# Swap by swap: a nanobody against a MerR HTH family regulatory protein

Our target was a MerR HTH family regulatory protein from Sphingobacterium: MNEHANFGRGKLPPGGEFLWRIIHAEIGKMRTDVTRLLDAWGLQVKTPEPVLRDNNYVMGRIGVSDRTVRRFIQKGELKIHETINKMNYYLDEDVESLRRRYRGN

Here is the starting nanobody, numbered sequentially along its chain: DVQLVESGGGLVQAGGSLGLSCAASGTIYSRNYMGWYRQAPGKQREMVATSASTGTTYYADSAKGRFTISRDNAKNTVYLQMNSLKPEDTAVYYCNYDVIDGSGDLTDYWGQGTQVTVSS

Computed backbone of the complex, before any changes:
Amino acid sequence: MNEHANFGRGKLPPGGEFLWRIIHAEIGKMRTDVTRLLDAWGLQVKTPEPVLRDNNYVMGRIGVSDRTVRRFIQKGELKIHETINKMNYYLDEDVESLRRRYRGN
Amino acid sequence: DVQLVESGGGLVQAGGSLGLSCAASGTIYSRNYMGWYRQAPGKQREMVATSASTGTTYYADSAKGRFTISRDNAKNTVYLQMNSLKPEDTAVYYCNYDVIDGSGDLTDYWGQGTQVTVSS
């Protein structure tokens, strides 16, 4: 669902470049300059894949039981990012936000 | 056990303001987390704002910049000031009181809710 930190539009930065290259194919050979500028700017840098954490990580990071993790989900305080093999995974930054709320920093 | 009484709900025009309060009584824990959740018809309950007894506050994105949570620890009361209200804020607002014990188990208490209706 989320793949577009930088694009959807008129900036040539970083990672969604496949569709833009199709558009640029019709410009012919003169577009070499644009590709070099993107490289020089590091604008092909994709947003790193998000760090995912499992239930055990959440329990240890926040100091809560598995029942409490499920309660956080039911209360809408923690969102399941994806489920793989019946295991729930969460974005690391969501886990850190929840930790700050309940434990402080 | 903890009992919670909400007040302050009502009908208000879009763009208006409304203040909610919630008083906790009974067995009061020194470390606790009070907050406001809301539920619109046909939707799941969602967090609006929380306030730890230690002072930390947290807001849902939909509330940031418009709502302010505060608490009075001496009265065991939490308040929600809602400004710039929109029809989308129409919901039953519930007060919540959470305690997490040494084993990491949550015990939560809920009020009966107070209706907030924002007309356009």
């Amino acid at each position: 669902m989320n793949e577009h930190a930088n694009f959807g539009r008129g900036k040539l930065p970083p990672g969604g470049e496949f569709l833009w290259r199709i558009i640029h194919a019709e410009i012919g050979k003169m577009r070499t300059d644009v590709t070099r500028l993107l490289d020089a700017w590091g604008l092909q840098v994709k947003t790193p894949e998000p760090v995912l954490r499992d239930n055990n990580y959440v329990m240890g990071r926040i100091g809560v039981s598995d029942r409490t993790v499920r309660r956080f989900i039911q209360k809408g305080e923690l969102k399941i990012h994806e489920t793989i093999n019946k295991m729930n995974y969460y974005l690391d930054e969501d886990v850190e936000s929840l930790r700050r709320r309940y434990r402080g920093n | 056990d903890v009992q919670l009484v909400e007040s302050g709900g009502g009908l208000v025009q879009a763009g208006g303001s409304l203040g909610l309060s919630c008083a906790a009584s009974g067995t009061i824990y020194s470390r606790n987390y009070m907050g406001w959740y809301r539920q619109a018809p046909g939707k799941q309950r969602e967090m609006v704002a929380t306030s730890a007894s230690t002072g930390t506050t947290y807001y849902a994105d939909s509330a940031k910049g418009r709502f302010t949570i505060s608490r009075d620890n001496a009265k065991n009361t939490v308040y929600l000031q809602m400004n710039s209200l929109k029809p989308e804020d129409t919901a039953v607002y519930y007060c919540n009181y959470d305690v997490i014990d040494g084993s990491g188990d949550l015990t939560d208490y809920w009020g009966q809710g107070t209706q907030v209706t924002v007309s356009s």

Everything I say about structures and binding comes from computational predictions, and none of it was measured.

## 1. T54L

T54L, applied to the starting nanobody, yielded a looser predicted binder. This CDR2 threonine had no lasting contact with the target, and the leucine mutant could not be placed reliably, so the contacts offered no explanation. The starting design remained our baseline.

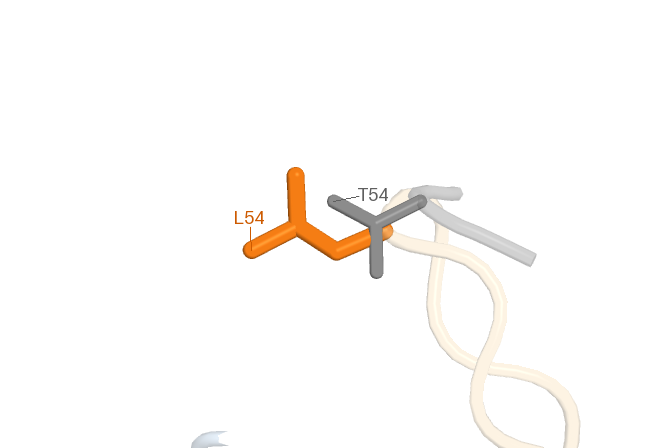
T54L laid onto the earlier pose, with the old side chain gray and the new one orange; target residues, blue in close-ups, are too distant to appear. In every panel, a dashed line is a polar contact in that particular model; the description keeps to bonds found in a majority of the models.

## 2. Y33V and T54L

Predicted affinity after Y33V and T54L improved greatly, and this became the baseline. In CDR1, Y33 had packed against target Y102 and hydrogen-bonded to its backbone; valine kept only the packing. Meanwhile, CDR2 settled in: L54 met target R103, A52 and T56 met target R101, and Y58 met target E77, although framework W110 left target K75.

Remember that T54L alone had hurt. My reading is that shrinking residue 33 let CDR2 approach the target, though Y33V was never tried by itself.

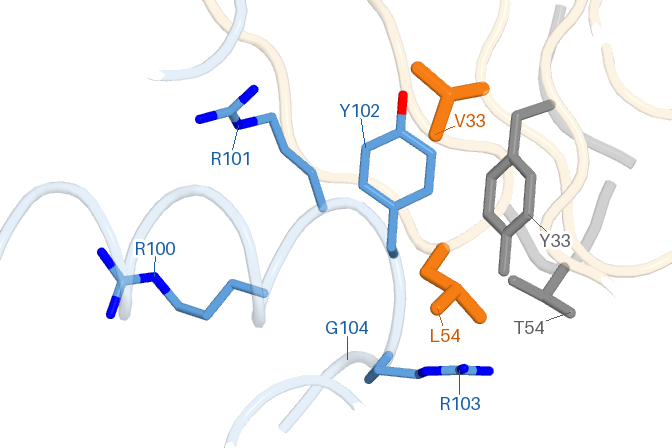
Y33V and T54L beside target residues R100 through G104.

## 3. G102S

G102S versus the baseline came out about equivalent in the prediction. Neither glycine nor serine at this CDR3 position held a contact with the target, and the swap was dropped.

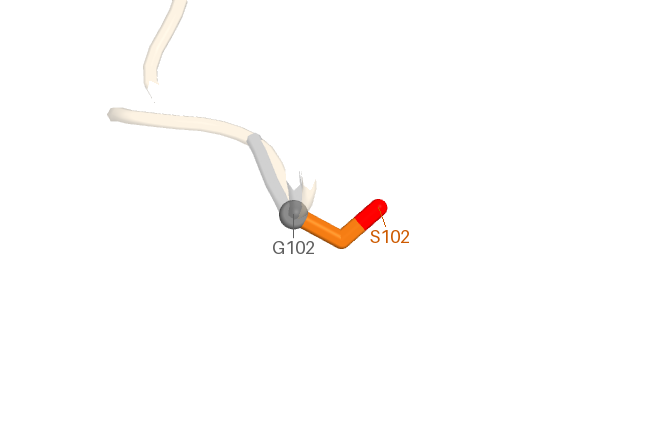
G102S, with no target residue near enough to draw.

## 4. V33F

The modelled complex bearing V33F was likely far looser than the baseline's, so valine stayed. Phenylalanine still lay against target Y102, but binder A52, L54 and T56 lost their packing, and binder R31 came near the similarly charged target R103. As with tyrosine, a large ring here seemed to hold CDR2 away.

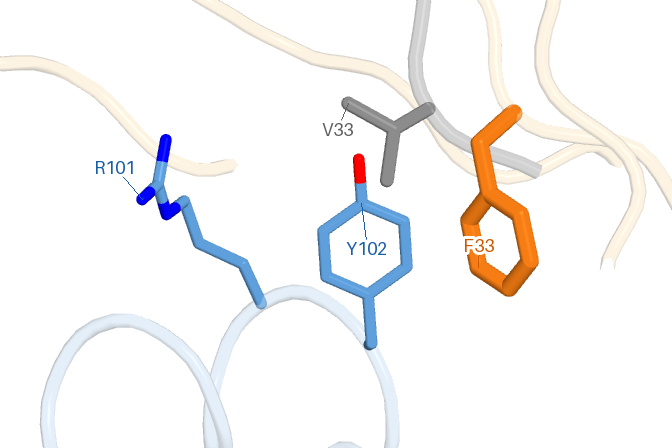
V33F with target R101 and Y102.

## 5. D98I

Judged against the baseline, the D98I mutant's predicted hold was far looser, and it was discarded. This CDR3 aspartate had formed a salt bridge with target K75 and both hydrogen-bonded to and packed against target Y102. Isoleucine gave no dependable binding arrangement. Those polar bonds apparently outweighed the cost of sitting near the target's acidic E77.

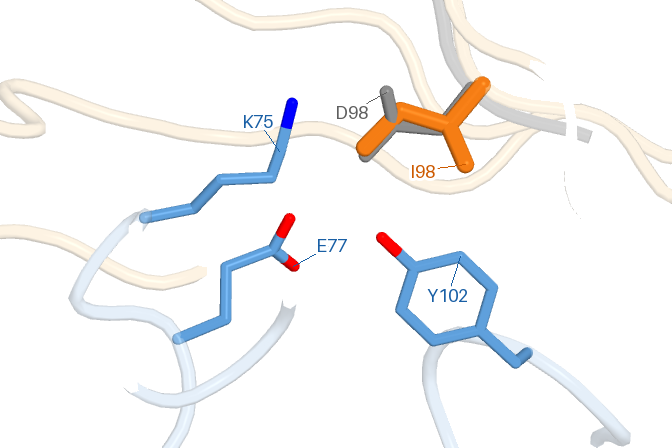
D98I laid onto the earlier pose, with target K75, E77 and Y102.

## 6. N96S

N96S yielded a binder predicted to be roughly equivalent to the baseline. At the base of CDR3, serine gave up asparagine's hydrogen bond to target K75, and binder Y58 slipped off target E77. Perhaps the bond was dispensable because binder D98 already engaged that lysine. Asparagine stayed.

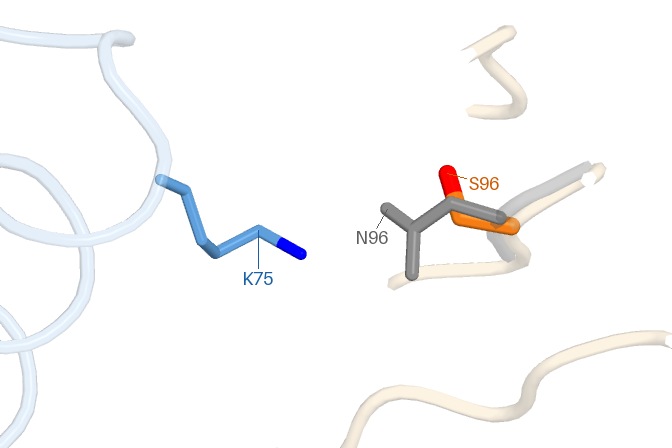
N96S with target K75.

## 7. T56P

Computed affinity after T56P improved, giving us a new baseline. Threonine had rested against target R101, whereas proline reached both R100 and R101. Binder R31 also replaced L54 against target R103. Arginines have long carbon stems, and proline's ring may have suited that surface while stiffening CDR2.

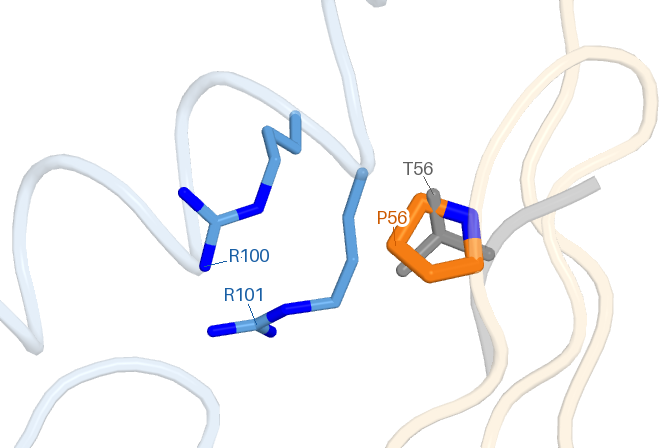
T56P with target R100 and R101.

## 8. N96D and D108E

N96D with D108E, versus the baseline, was predicted to be about equivalent. Binder residue 96 traded its hydrogen bond to target K75 for a salt bridge. Farther along CDR3, glutamate kept aspartate's salt bridges to target R71 and K75 and added packing, but binder L106 lost its backbone bond to target R71. The extra charge pairing brought no evident net gain, and neither swap was kept.

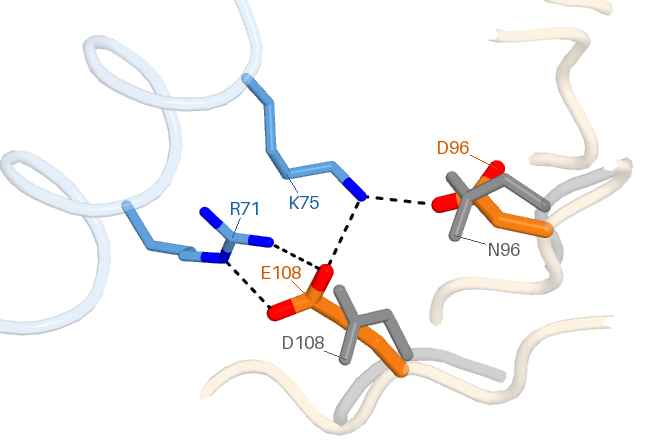
N96D and D108E with target R71 and K75.

## 9. L106I

The predicted complex bearing L106I was likely looser than the baseline's. This CDR3 leucine had packed against target T68 and R71, with backbone hydrogen bonds to both. Isoleucine added contact with target F72 but lost the bond to R71. Branching closer to the backbone may have shifted the loop, and leucine stayed.

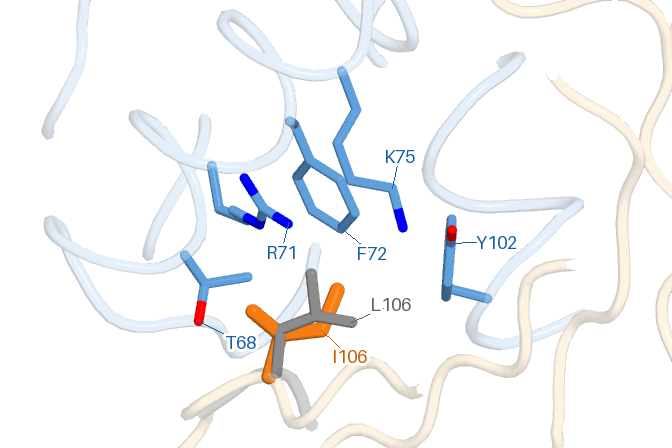
L106I with target T68, R71, F72, K75 and Y102.

## 10. L106F

Against the baseline, the L106F mutant's modelled hold was far looser, and it was set aside. Leucine's contacts with target T68 and R71 gave way to a complex too uncertain to interpret. Taking this together with isoleucine, I suspect the site required a particular shape as well as a hydrophobic side chain.

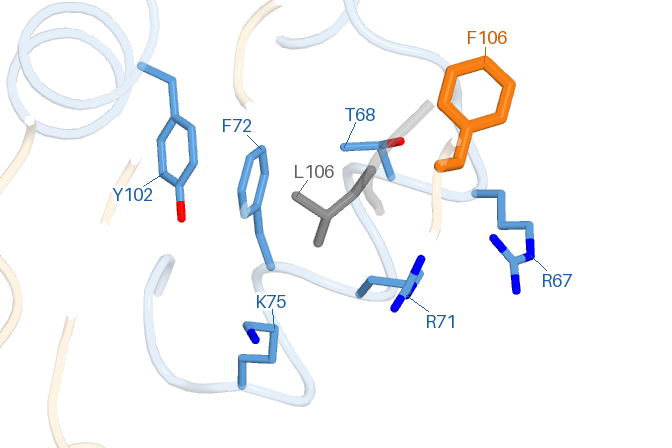
L106F laid onto the earlier pose, with target residues including T68, R71 and F72.

## 11. A52S

A52S, applied to the baseline, yielded a tighter predicted binder and was carried forward. Serine preserved alanine's packing against target R101 and added a hydrogen bond to that residue's backbone. Binder L54 also took back target R103 from binder R31. A small hydroxyl apparently anchored CDR2 without crowding it.

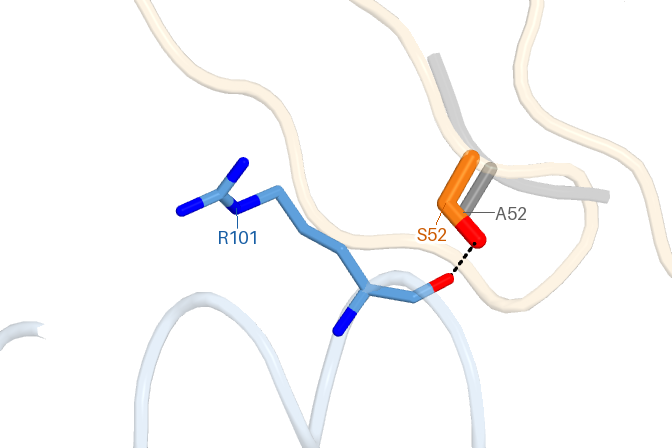
A52S with target R101.

## 12. Y58A

Expected affinity after Y58A was reduced, so tyrosine stayed. Its ring had reached from CDR2 to both E77 and R101 on the target, while alanine touched only R101. Binder W110 regained target K75, but that evidently did not compensate.

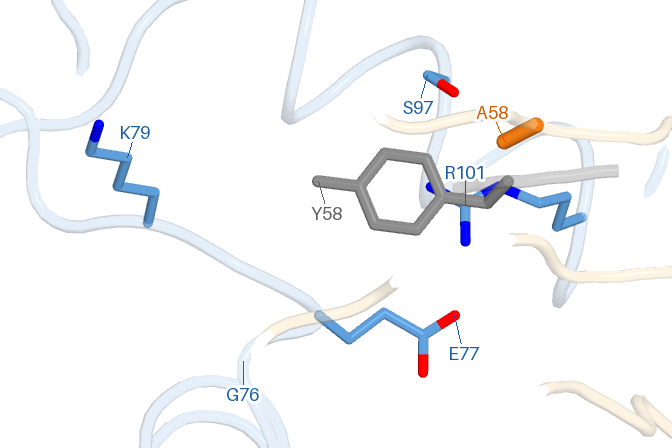
Y58A with target residues including E77 and R101.

## 13. S52H and D98F

S52H with D98F, versus the baseline, was far weaker in the prediction, and both were dropped. Binder S52 had bonded to the backbone of target R101, and binder D98 to target K75 and Y102. With two bulky replacements, no trustworthy placement emerged. D98I makes me suspect the lost aspartate, but we cannot separate the two effects.

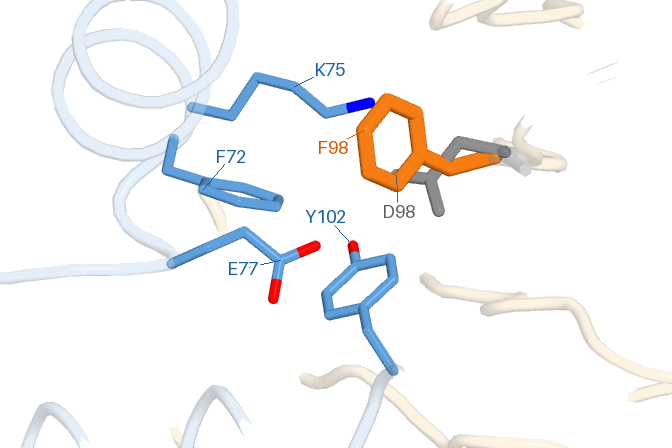
D98F laid onto the earlier pose, with target F72, K75, E77 and Y102.

## 14. G104Q

The computed complex bearing G104Q was likely far looser than the baseline's. This CDR3 glycine had used its backbone to bond with target S65 and T68. Glutamine kept part of that network and added packing against target G63 and V64, and binder D105 gained a salt bridge to target R67.

However, a bond to target S65 disappeared, binder I100 left target V64, and binder Y58 left target E77. Glycine, which stayed, probably allowed a close fit that the new contacts could not replace.

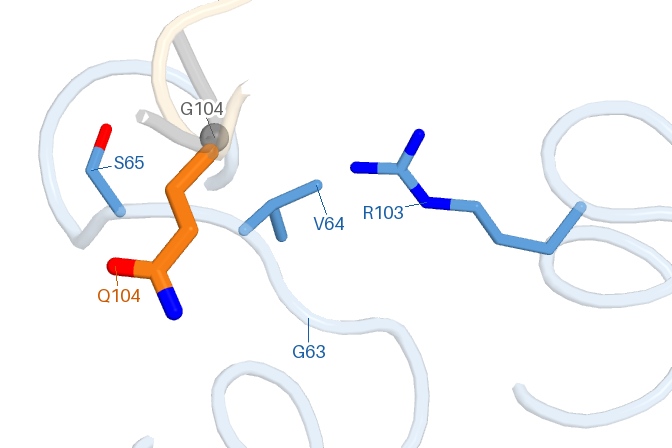
G104Q with target G63, V64, S65 and R103.

## 15. T50S

Judged against the baseline, the T50S mutant's predicted hold was looser, so threonine remained. Either residue at this CDR2 position only grazed target E77 and R101. The mutant even gained packing, from binder V33 to target R101 and binder M47 to target E77, so the contacts did not explain the decline.

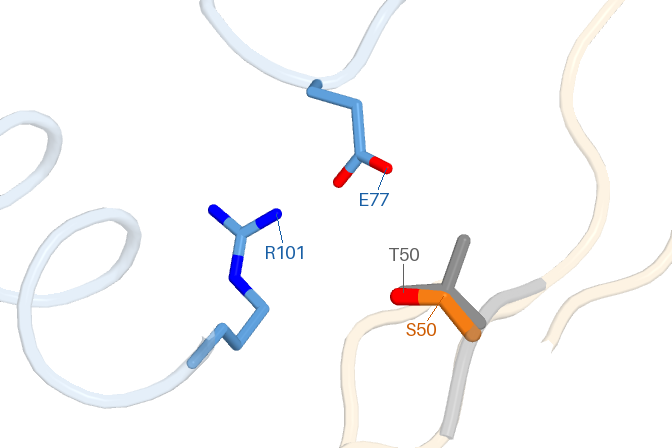
T50S with target E77 and R101.

## 16. Y58E

Y58E yielded a far looser predicted binder and was not kept. Like alanine, glutamate retained target R101 but lost target E77; binder I100 also came away from target F72. Why was it worse than alanine? Plausibly, it both removed the ring and put a negative charge near E77.

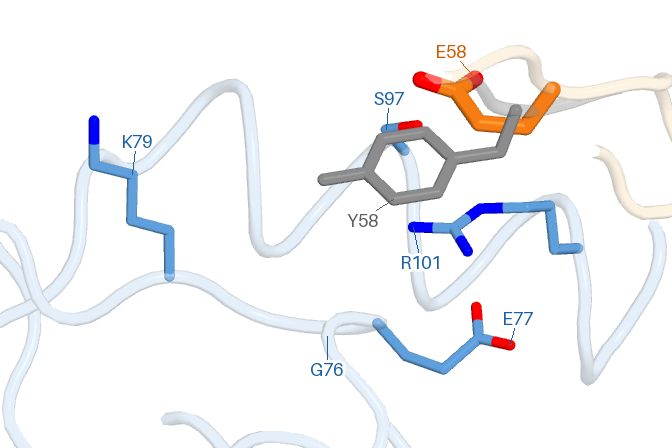
Y58E with target residues including E77, K79 and R101.

## 17. S52L and D108S

Modelled affinity after S52L and D108S fell sharply, and the baseline stood. Leucine packed against target R101 and R103 but lacked serine's hydrogen bond, and binder L54 and P56 lost their contacts. Serine at 108 gave up the salt bridges to target R71 and K75, merely brushing the lysine. Crowding in CDR2, lost charge pairing, or both could have been responsible.

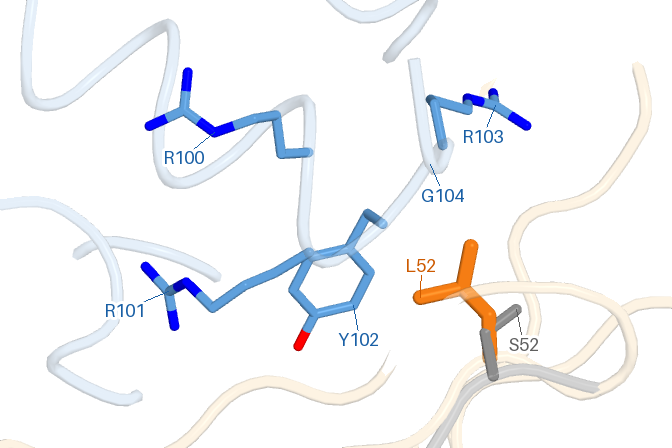
S52L, with the old binder laid onto the new pose, beside target R100 through G104.

## 18. Y58F

Y58F versus the baseline was about equivalent in predicted binding, and tyrosine stayed. Phenylalanine preserved the packing against target E77 and R101, while binder L106 gained target K75 and binder I100 lost target F72. Alongside alanine and glutamate, this suggested that the ring mattered and its hydroxyl was optional.

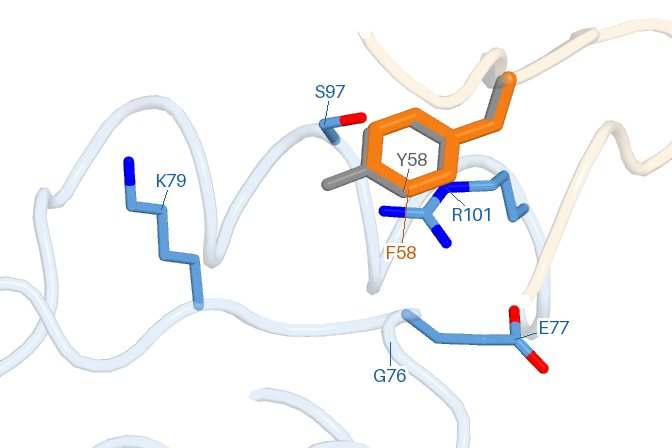
Y58F with target residues including E77 and R101.

## What the predictions favored

The best design carried Y33V, A52S, T54L and T56P, and was predicted to bind far better than the start, with a confidently modelled interface.

Here is its sequence: DVQLVESGGGLVQAGGSLGLSCAASGTIYSRNVMGWYRQAPGKQREMVATSSSLGPTYYADSAKGRFTISRDNAKNTVYLQMNSLKPEDTAVYYCNYDVIDGSGDLTDYWGQGTQVTVSS

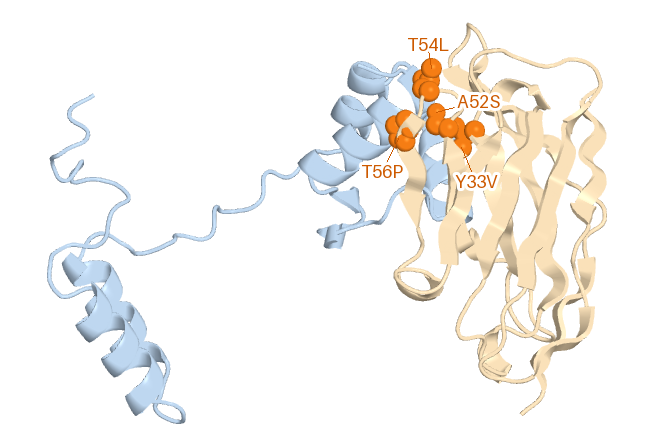
The whole final complex, with the target pale blue, the binder pale orange and the side chains changed from the start as orange spheres.

So what did this target want? In CDR3, the predictions favored keeping what was there: aspartate at 98 for target K75 and Y102, glycine at 104 against target S65 and T68, and leucine at 106 against target T68, R71 and F72. Binder I100 supplied further hydrophobic packing, and either acid at 108 paired with target R71 and K75. Binder positions 96 and 102 tolerated the swaps tried.

The predicted gains came along target R100 to R103. There, the favored binder had a compact valine at 33, a small hydrogen-bonding serine at 52, leucine at 54 in company with that valine, proline at 56 and an aromatic ring at 58, with threonine retained at 50.

The predictions argued against rings at binder positions 33 and 106, a hydrophobic residue at 98, an acid at 58, a long side chain at 104 and, less certainly, bulk at 52. Overall, they favored side chains that let both CDR2 and CDR3 sit close to the target with their backbone hydrogen bonds intact.